Designing a minibinder against tobacco glutathione S-transferase APIC

The target is glutathione S-transferase APIC from Nicotiana tabacum, a member of an enzyme family that attaches glutathione to reactive compounds. The site is a surface of helices and loops that mixes hydrophobic side chains with polar and charged ones. All structures and binding effects described here come from computation, not from experiment.

Target sequence: MAIKVHGSPMSTATMRVAACLIEKDLDFELVPVDMVSGEHKKHPYLSLNPFGQVPAFEDGDLKLFESRAITQYIAHVYADNGYQLILQDPKKMPIMSVWMEVEGQKFEPHASKLTWELGIKPIIGMTTDDDAVKESEVQLSKVLDIYETRLAESKYLGGDSFTLVDLHHIPNIYYLMSTKVKEVFDSRPRVSAWCADILARPAWVKGLEKLQK

Starting binder, a helical protein of 92 residues: GDEDDFEEDLAALLGDDEDIFEVIFQRIRLRHKLQKIIEKKDKSGADELMEEIEELQEKLEKLEKTSPNPRIVKALLKQLEEILKELKKFRQ

Predicted structure:
């Protein structure tokens, strides 16, 4: 039975779903979405993702969108496959959920803005918006100060083991480590070590290779 | 939810040039590989990376003749030359 991910190789959200599937030892088909033609903004694609974004996900008759919801589906439904990405203990699971919300609401908006302005624009010869970078770097730094404190108390952000919390951060951190913002992460020793650890996941490396094809 | 992904903005800029899309992704990966090679002092990996860059340069040189994005192709070629110079310094 084929799992399908409708997306694009450079999409941070598509990368997130791919890494999750590979951590779980699940095969999947990447179905390319032609974003240039606007395939994602019209039917039939809108029946898969009504916001016109990538990725979209199929598992048999089930259709999902929102990469962070997709990874949670994968981790719970395929819990017996591959690496255990969730904490099911009733006292640990809510803590994991808190830090997943922190990633999505506090980390992601600033990390994604910096990825575009510093990670992508220079590669294609576009001028970086210095004011946007300054604002996003300030906000990211505040988040990473909190992470530095958290990582003194917890081996990973969500708990004692690598989980979806950590996995959700990887795509933007991957892009940002090739930019000047690397120093913002590296100036915080526990954050720096945590970044190196999660970027070294074999599933992340394999996911990048699979998306490249 | 996934609206903060830069790829939609990038696709609008690149038009129908999917080959450039792939080259941009490969270029991003080259910079990360270079960082790891320097950190680990991996001379064998440096030689392999030089070969990858030369192959990508050949692909870009062909695309320069046909791509609707010649400014981007030239920017990528310049960046690949810079990475090669860093690798050659490392190999010395």
């Amino acid at each position: 039975m084929a799992i399908k991910v409708h997306g694009s190789p450079m999409s941070t959200a598509t990368m997130r779903v791919a890494a999750c599937l590979i951590e779980k030892d699940l095969d999947f088909e990447l179905v390319p979405v032609d974003m240039v033609s606007g395939e994602h903004k019209k039917h039939p694609y809108l029946s898969l993702n009504p916001f016109g974004q990538v990725p979209a996900f199929e598992d048999g008759d089930l259709k999902l969108f929102e990469s962070r919801a997709i990874t949670q589906y994968i981790a719970h439904v395929y819990a017996d496959n591959g690496y255990q990405l969730i904490l099911q203990d009733p006292k640990k699971m809510p803590i994991m959920s808190v830090w997943m919300e922190v990633e999505g609401q506090k980390f992601e908006p600033h990390a994604s803005k910096l990825t575009w302005e510093l990670g992508i624009k220079p590669i294609i010869g576009m001028t970086t918006d210095d004011d946007a970078v300054k604002e996003s770097e300030v906000q990211l730094s505040k988040v990473l100060d909190i992470y530095e404190t958290r990582l003194a108390e917890s081996k990973y952000l969500g708990g004692d083991s690598f989980t979806l919390v950590d996995l959700h951060h990887i795509p933007n951190i991957y892009y940002l480590m090739s930019t000047k913002v690397k120093e913002v992460f590296d100036s915080r020793p526990r954050v720096s070590a945590w970044c190196a650890d999660i970027l070294a996941r074999p599933a992340w490396v394999k996911g990048l290779e699979k998306l490249q094809k | 939810g996934d609206e903060d992904d830069f790829e939609e903005d990038l696709a609008a800029l690149l038009g129908d040039d999917e080959d450039i899309f792939e080259v941009i992704f490969q270029r991003i990966r080259l910079r990360h590989k270079l960082q790891k090679i320097i950190e680990k002092k991996d001379k064998s990996g440096a030689d392999e990376l030089m070969e990858e860059i030369e192959e990508l340069q050949e692909k870009l040189e062909k695309l320069e003749k046909t791509s609707p994005n010649p400014r981007i192709v030239k920017a990528l070629l310049k960046q690949l030359e810079e990475i090669l110079k860093e690798l050659k310094k490392f190999r010395q």

In the starting model, the binder's acidic N-terminus lies near target Glu66, Ser67 and Arg68. Its first helix meets target Met10, Trp116 and Ile120, its second runs past Ile123, Tyr174 and Tyr175, and its fourth touches Ile123 and Ile124. Each trial mutates the working design, the best binder so far, and is compared with it.

The first trial is E18K. Of the two, the starting design and the variant, the better predicted binder is the variant. Binder Glu18, in the second helix, sits near the like charge of target Asp34, and lysine forms a salt bridge there instead. Turning repulsion into attraction probably outweighs the loss of the salt bridge between binder Asp2 and target Arg68. E18K enters the working design.

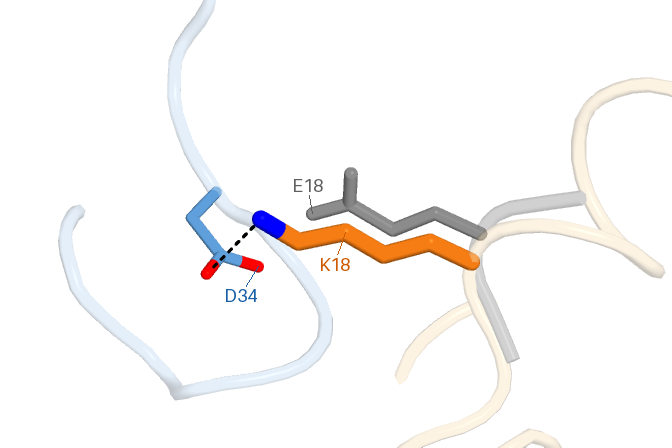
E18K beside target Asp34, with the old side chain in gray, the new one in orange and target residues in blue. Here and below, any dashes link polar atoms that lie close in one sampled model; only those that persist from model to model count as bonds in the text.

Swap in D2P and the binder is predicted to end up weaker. Binder Asp2, in the N-terminal loop, rests against target Ala13, Glu66 and Ser67 and hydrogen bonds to the last two. Proline, with neither a carboxylate nor a backbone NH, makes only a backbone hydrogen bond to target Gln53. Asp2 stays, its bonds apparently worth the nearby charge of Glu66.

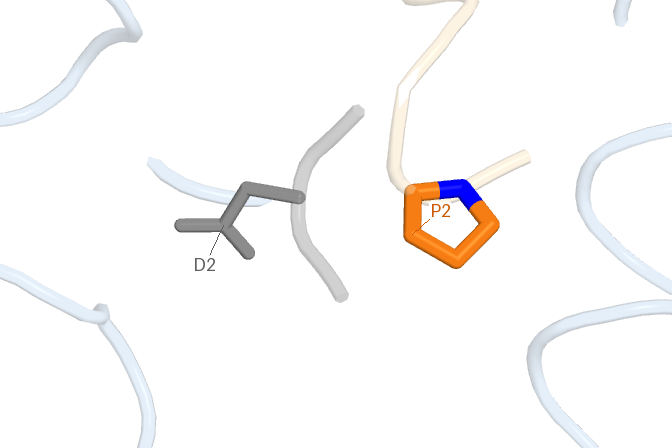
D2P, with the old binder laid onto the new pose and no target residue close enough to be drawn.

For F21M, predicted binding shows no clear move in either direction. Binder Phe21, in the second helix, lies against target Met10, and methionine does the same. This contact seems to need hydrophobic surface more than an aromatic ring. The working design keeps Phe21.

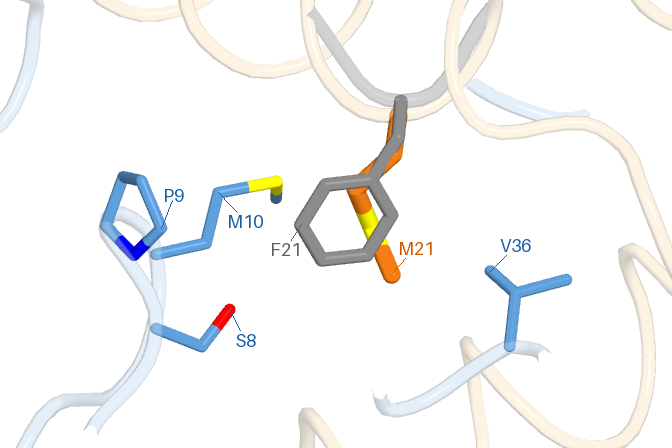
F21M with target Ser8, Pro9, Met10 and Val36.

The computed outcome of F6L/L13F, both in the first helix, is a loss of binding. Binder Phe6 contacts target Met10, Thr115, Trp116, Ile120 and Tyr175, whereas the smaller leucine misses Met10 and Tyr175. At binder position 13, phenylalanine trades target Trp116 for Ile124, and binder Asp5 loses hydrogen bonds too. An underfilled pocket is a plausible cause, but the mutations cannot be separated. Neither is kept.

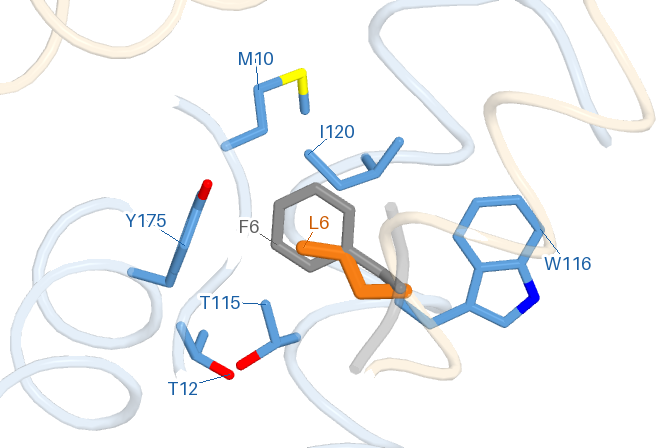
F6L with target Met10, Thr12, Thr115, Trp116, Ile120 and Tyr175.

In this model, F6W/D9K appears to leave the binder better at binding the target. Trp6 meets the same target residues as Phe6, and Lys9 lies against target Trp116 as Asp9 did. The larger ring may fill the pocket more fully, and lysine may suit an aromatic neighbor better than aspartate does. Binder Gly1 and Glu8 also gain hydrogen bonds to target Arg68 and His40, respectively. The pair shares the credit and is carried forward.

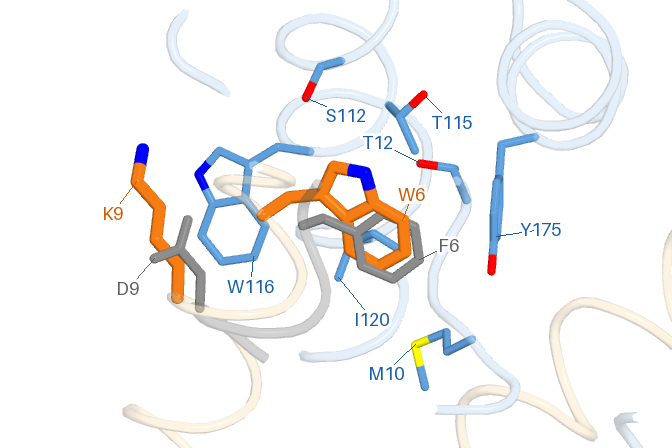
F6W/D9K with target Met10, Thr115, Trp116, Ile120 and Tyr175.

Between I28L and the working design, the working design is by far the better predicted binder. Binder Ile28, in the second helix, contacts target Ile123 and Tyr175. Leucine keeps both and adds Met10 and Ile120, but binder Trp6 loses target Thr115 and binder Glu8 loses its bond to His40. The differently branched side chain may disturb the seating of the first helix, so touching more residues need not mean fitting better. Ile28 stays.

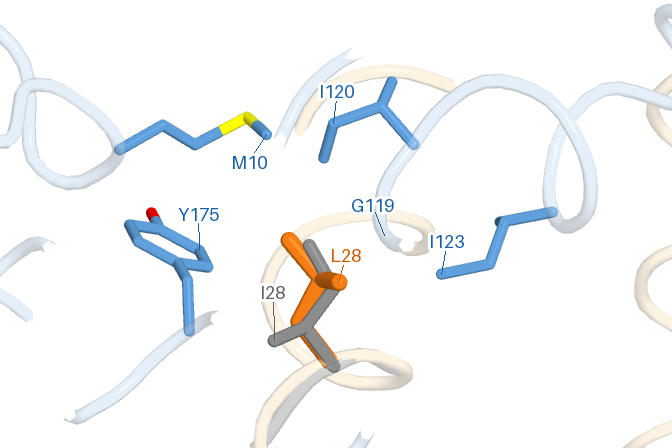
I28L with target Met10, Ile120, Ile123 and Tyr175.

With H32L/L76F swapped in, the modelled binder ends up much weaker. Binder His32, in the second helix, lies against target Tyr174 and hydrogen bonds to its backbone. Leucine contacts Tyr174 and Met177 but cannot make that bond. In the fourth helix, Leu76 only grazes target Ile123, and phenylalanine finds no lasting contact. Binder Leu10, Ala11 and Phe21 also lose packing, which suggests a wider shift that either mutation could cause. Both are dropped.

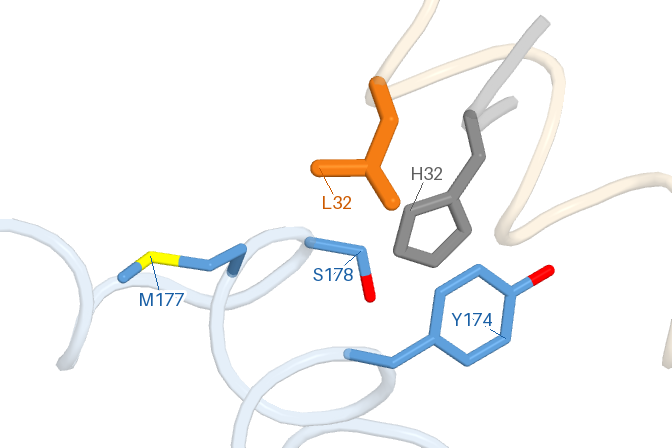
H32L with target Tyr174, Met177 and Ser178.

D2F/W6Q sends predicted binding sharply downward. Phenylalanine gives up the hydrogen bonds of binder Asp2 and merely brushes target Arg68 and Glu108. Glutamine at binder position 6 bonds to the backbone of target Ser112 but loses Met10, Thr115 and Tyr175. Putting a hydrophobic group in a polar spot and a polar group in a hydrophobic one probably hurts, in unknown proportions. The pair is not kept.

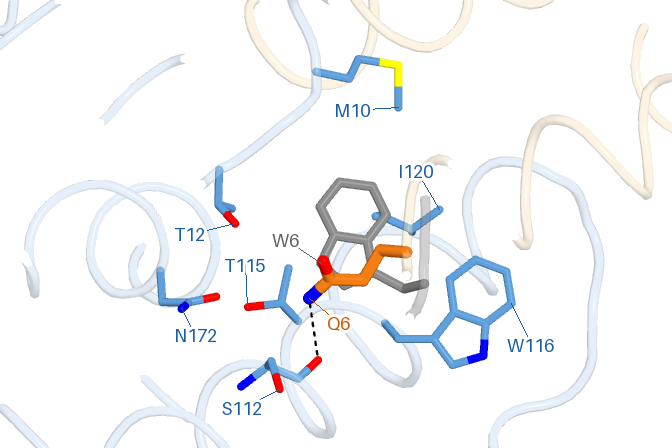
W6Q with target Met10, Ser112, Thr115, Trp116 and Ile120.

The predicted result of D16Q/F25I is a loss. Binder position 16, in a loop, hardly reaches the target with either side chain. Binder Phe25, in the second helix, covers target Pro9, Met10 and Met15, and the shorter isoleucine misses Met15. That lost reach is the likelier cause, though it is not tested alone. The working design stands.

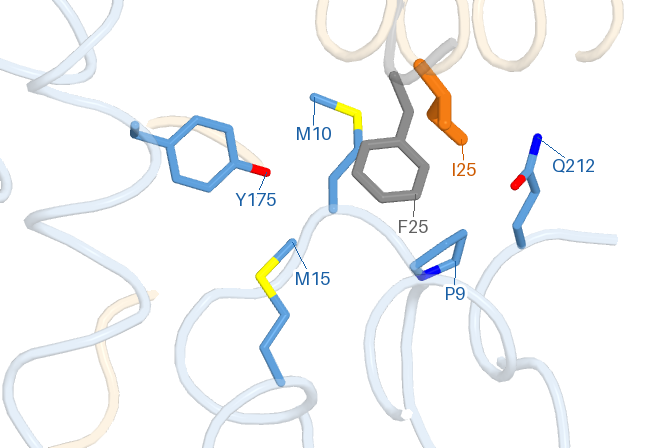
F25I with target Pro9, Met10 and Met15.

F21H appears, in the model, to leave the binder worse at binding. Binder Phe21 now contacts target Met10, Met35 and Val36, and histidine keeps only Met10 and Val36. Since methionine was tolerated earlier, the trouble is probably histidine's polarity among these hydrophobic neighbors. Phe21 remains.

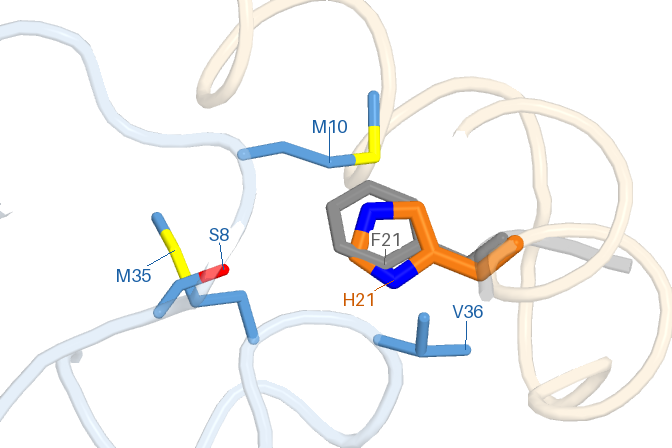
F21H with target Met10, Met35 and Val36.

Of the H32K variant and the working design, the latter is expected to bind better. Lysine preserves the packing and backbone hydrogen bond that binder His32 makes with target Tyr174, and adds a bond to Ser178. The local contacts thus do not explain the loss. It may arise farther away, where binder Leu10 parts from target Met10 and Ile120. His32 is retained.

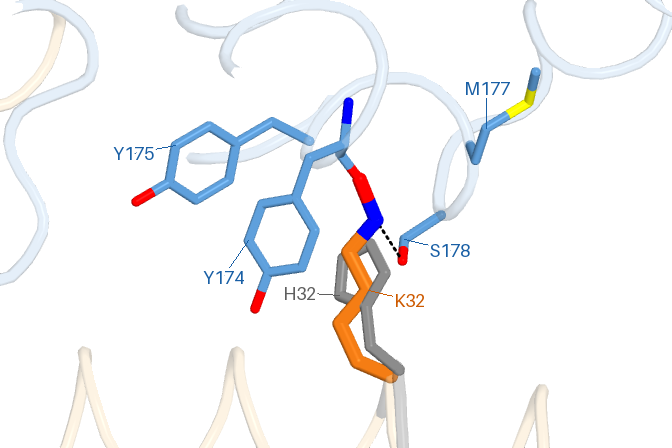
H32K with target Tyr174, Tyr175, Met177 and Ser178.

Swap in I24Y and the binder is predicted to be far weaker. Binder Ile24, in the second helix, nestles against target Met10, Ile123 and Ile124. With tyrosine, the model cannot place the binder reliably, so the new contacts are unknown. A long ring with a polar tip probably does not fit this hydrophobic space. Ile24 stays.

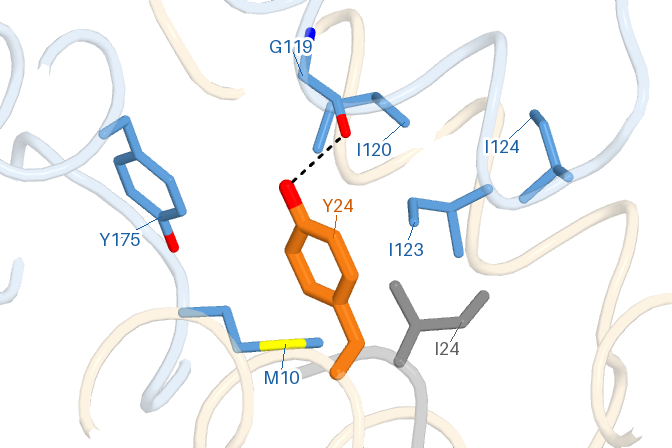
I24Y with target Met10, Ile120, Ile123 and Ile124.

For G15R, the direction of predicted binding is upward. Binder position 15, in the loop between the first two helices, only skims target Val36 as either glycine or arginine, and binder Phe21 loses target Met35. The contacts do not account for the gain, though arginine might stiffen the loop or offset its negative charge. G15R joins the working design.

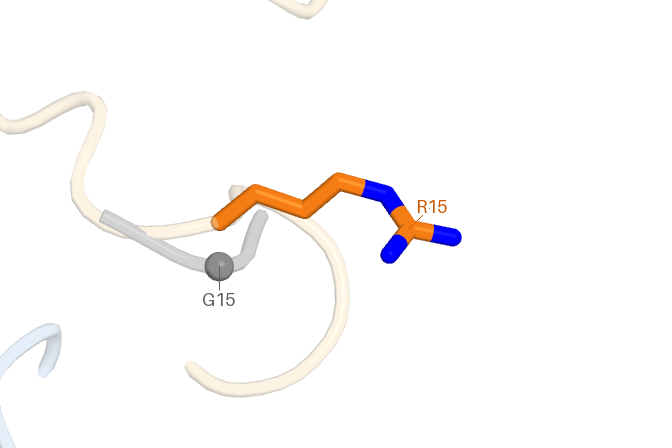
G15R, with no target residue close enough to be drawn.

The modelled outcome of H32T/Q35V is a loss of binding. Binder His32 now contacts target Ser178 as well as Tyr174, while binder Gln35, a turn farther along, hydrogen bonds to the backbone of target Met177. Threonine only packs against Tyr174, and valine makes no consistent contact. Losing the backbone bonds together may loosen this end of the second helix. Neither mutation is kept.

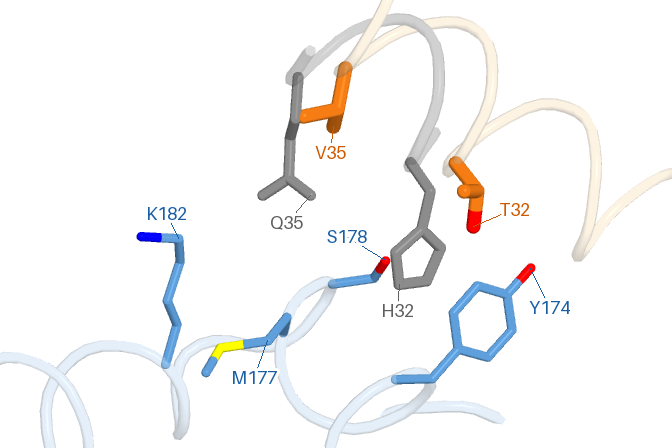
H32T/Q35V with target Tyr174, Met177, Ser178 and Lys182.

In this model, R29P leaves the binder worse at engaging the target. Binder Arg29 lies against target Gln212 and hydrogen bonds to it, whereas proline keeps only the packing. Binder Ile24 and Ile28 also lose target Ile123, and binder Phe25 loses Met15, as might happen if proline distorts the second helix. Arg29 stays.

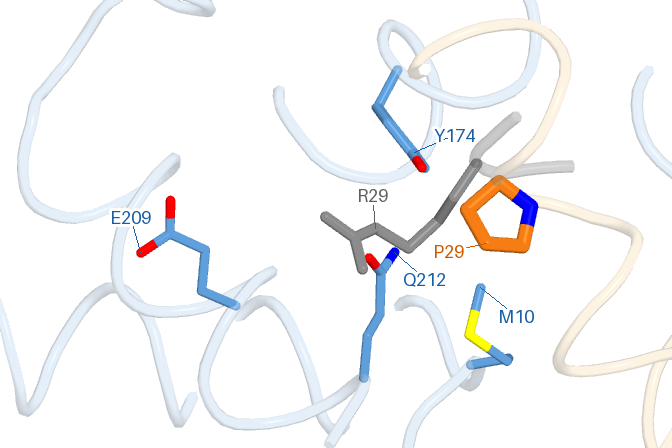
R29P with target Met10, Tyr174, Glu209 and Gln212.

Between R27F/H32T and the working design, neither is clearly the better predicted binder. Phenylalanine rests on target Ile123 as binder Arg27 did. Threonine again lacks the bond to target Tyr174, but binder Arg31 gains hydrogen bonds to target Ser178 and the Gly119 backbone, which may compensate. His32 is therefore replaceable in at least one context. The working design is unchanged.

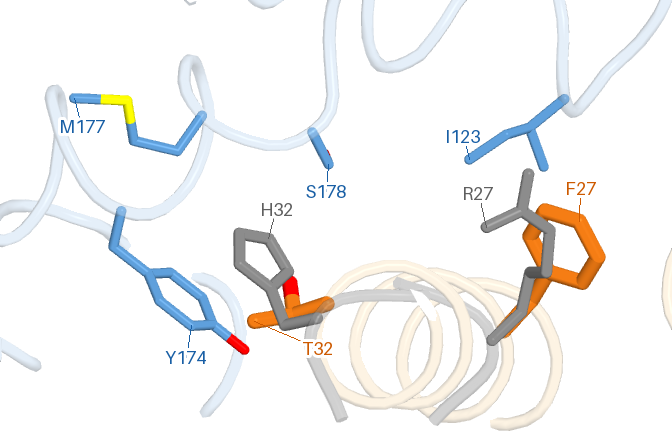
R27F/H32T with target Ile123, Tyr174, Met177 and Ser178.

Introduce R29P/Q79H and the binder is expected to end up weaker. In the fourth helix, histidine moves the hydrogen bond of binder Gln79 from the backbone of target Ile123 to that of Pro122. Proline again forfeits the bond to target Gln212, and the second helix sheds the same packing as with R29P alone. Proline is thus the likely cause, and the pair is dropped.

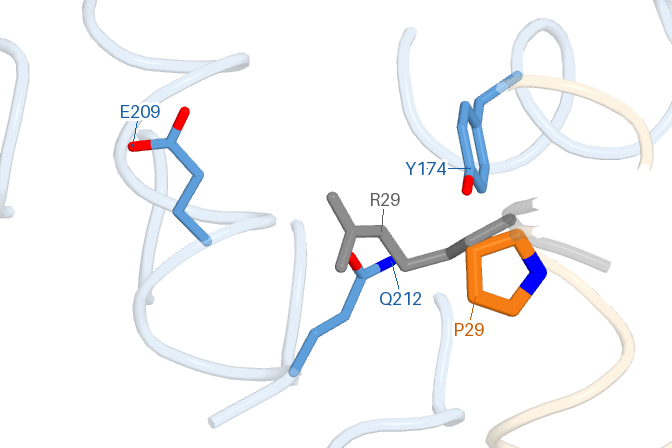
R29P with target Tyr174, Glu209 and Gln212.

The best design overall carries F6W/D9K/G15R/E18K and is predicted to bind far better than the start, with a confidently modelled interface.

Final sequence: GDEDDWEEKLAALLRDDKDIFEVIFQRIRLRHKLQKIIEKKDKSGADELMEEIEELQEKLEKLEKTSPNPRIVKALLKQLEEILKELKKFRQ

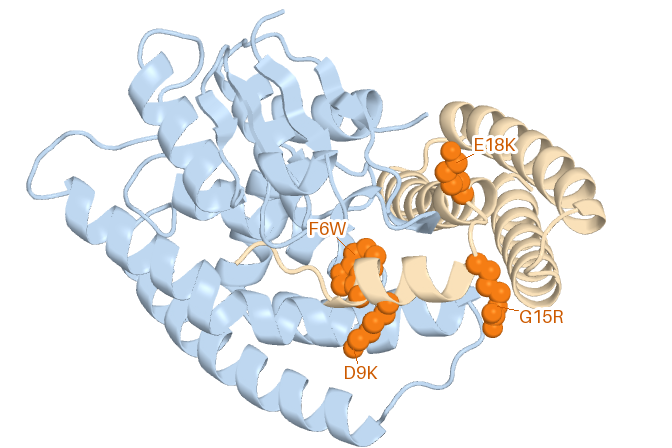
The final complex, with the target in pale blue, the binder in pale orange and side chains that differ from the start as orange spheres.

The predictions favor a closely fitted hydrophobic center over target Met10, Trp116, Ile120, Ile123, Ile124 and Tyr175. On the binder, that means a large aromatic at position 6, isoleucine at 24 and 28, and a nonpolar side chain at 21, supported by Leu10 and Phe25. The evidence at 6 and 25 comes only from paired mutations.

Around that center, they favor binder Asp2 bonding to target Ser67, Lys18 facing target Asp34, and Arg29 reaching target Gln212. Lys9 is favored in company with Trp6, and Arg15 for reasons that remain unclear. His32 and Gln35 are worth keeping for their bonds to the target backbone, though His32 is not indispensable. The predictions argue against a negative charge beside target Asp34, proline at binder position 2 or 29, polar groups in the hydrophobic center, and even a modest change of shape at position 28.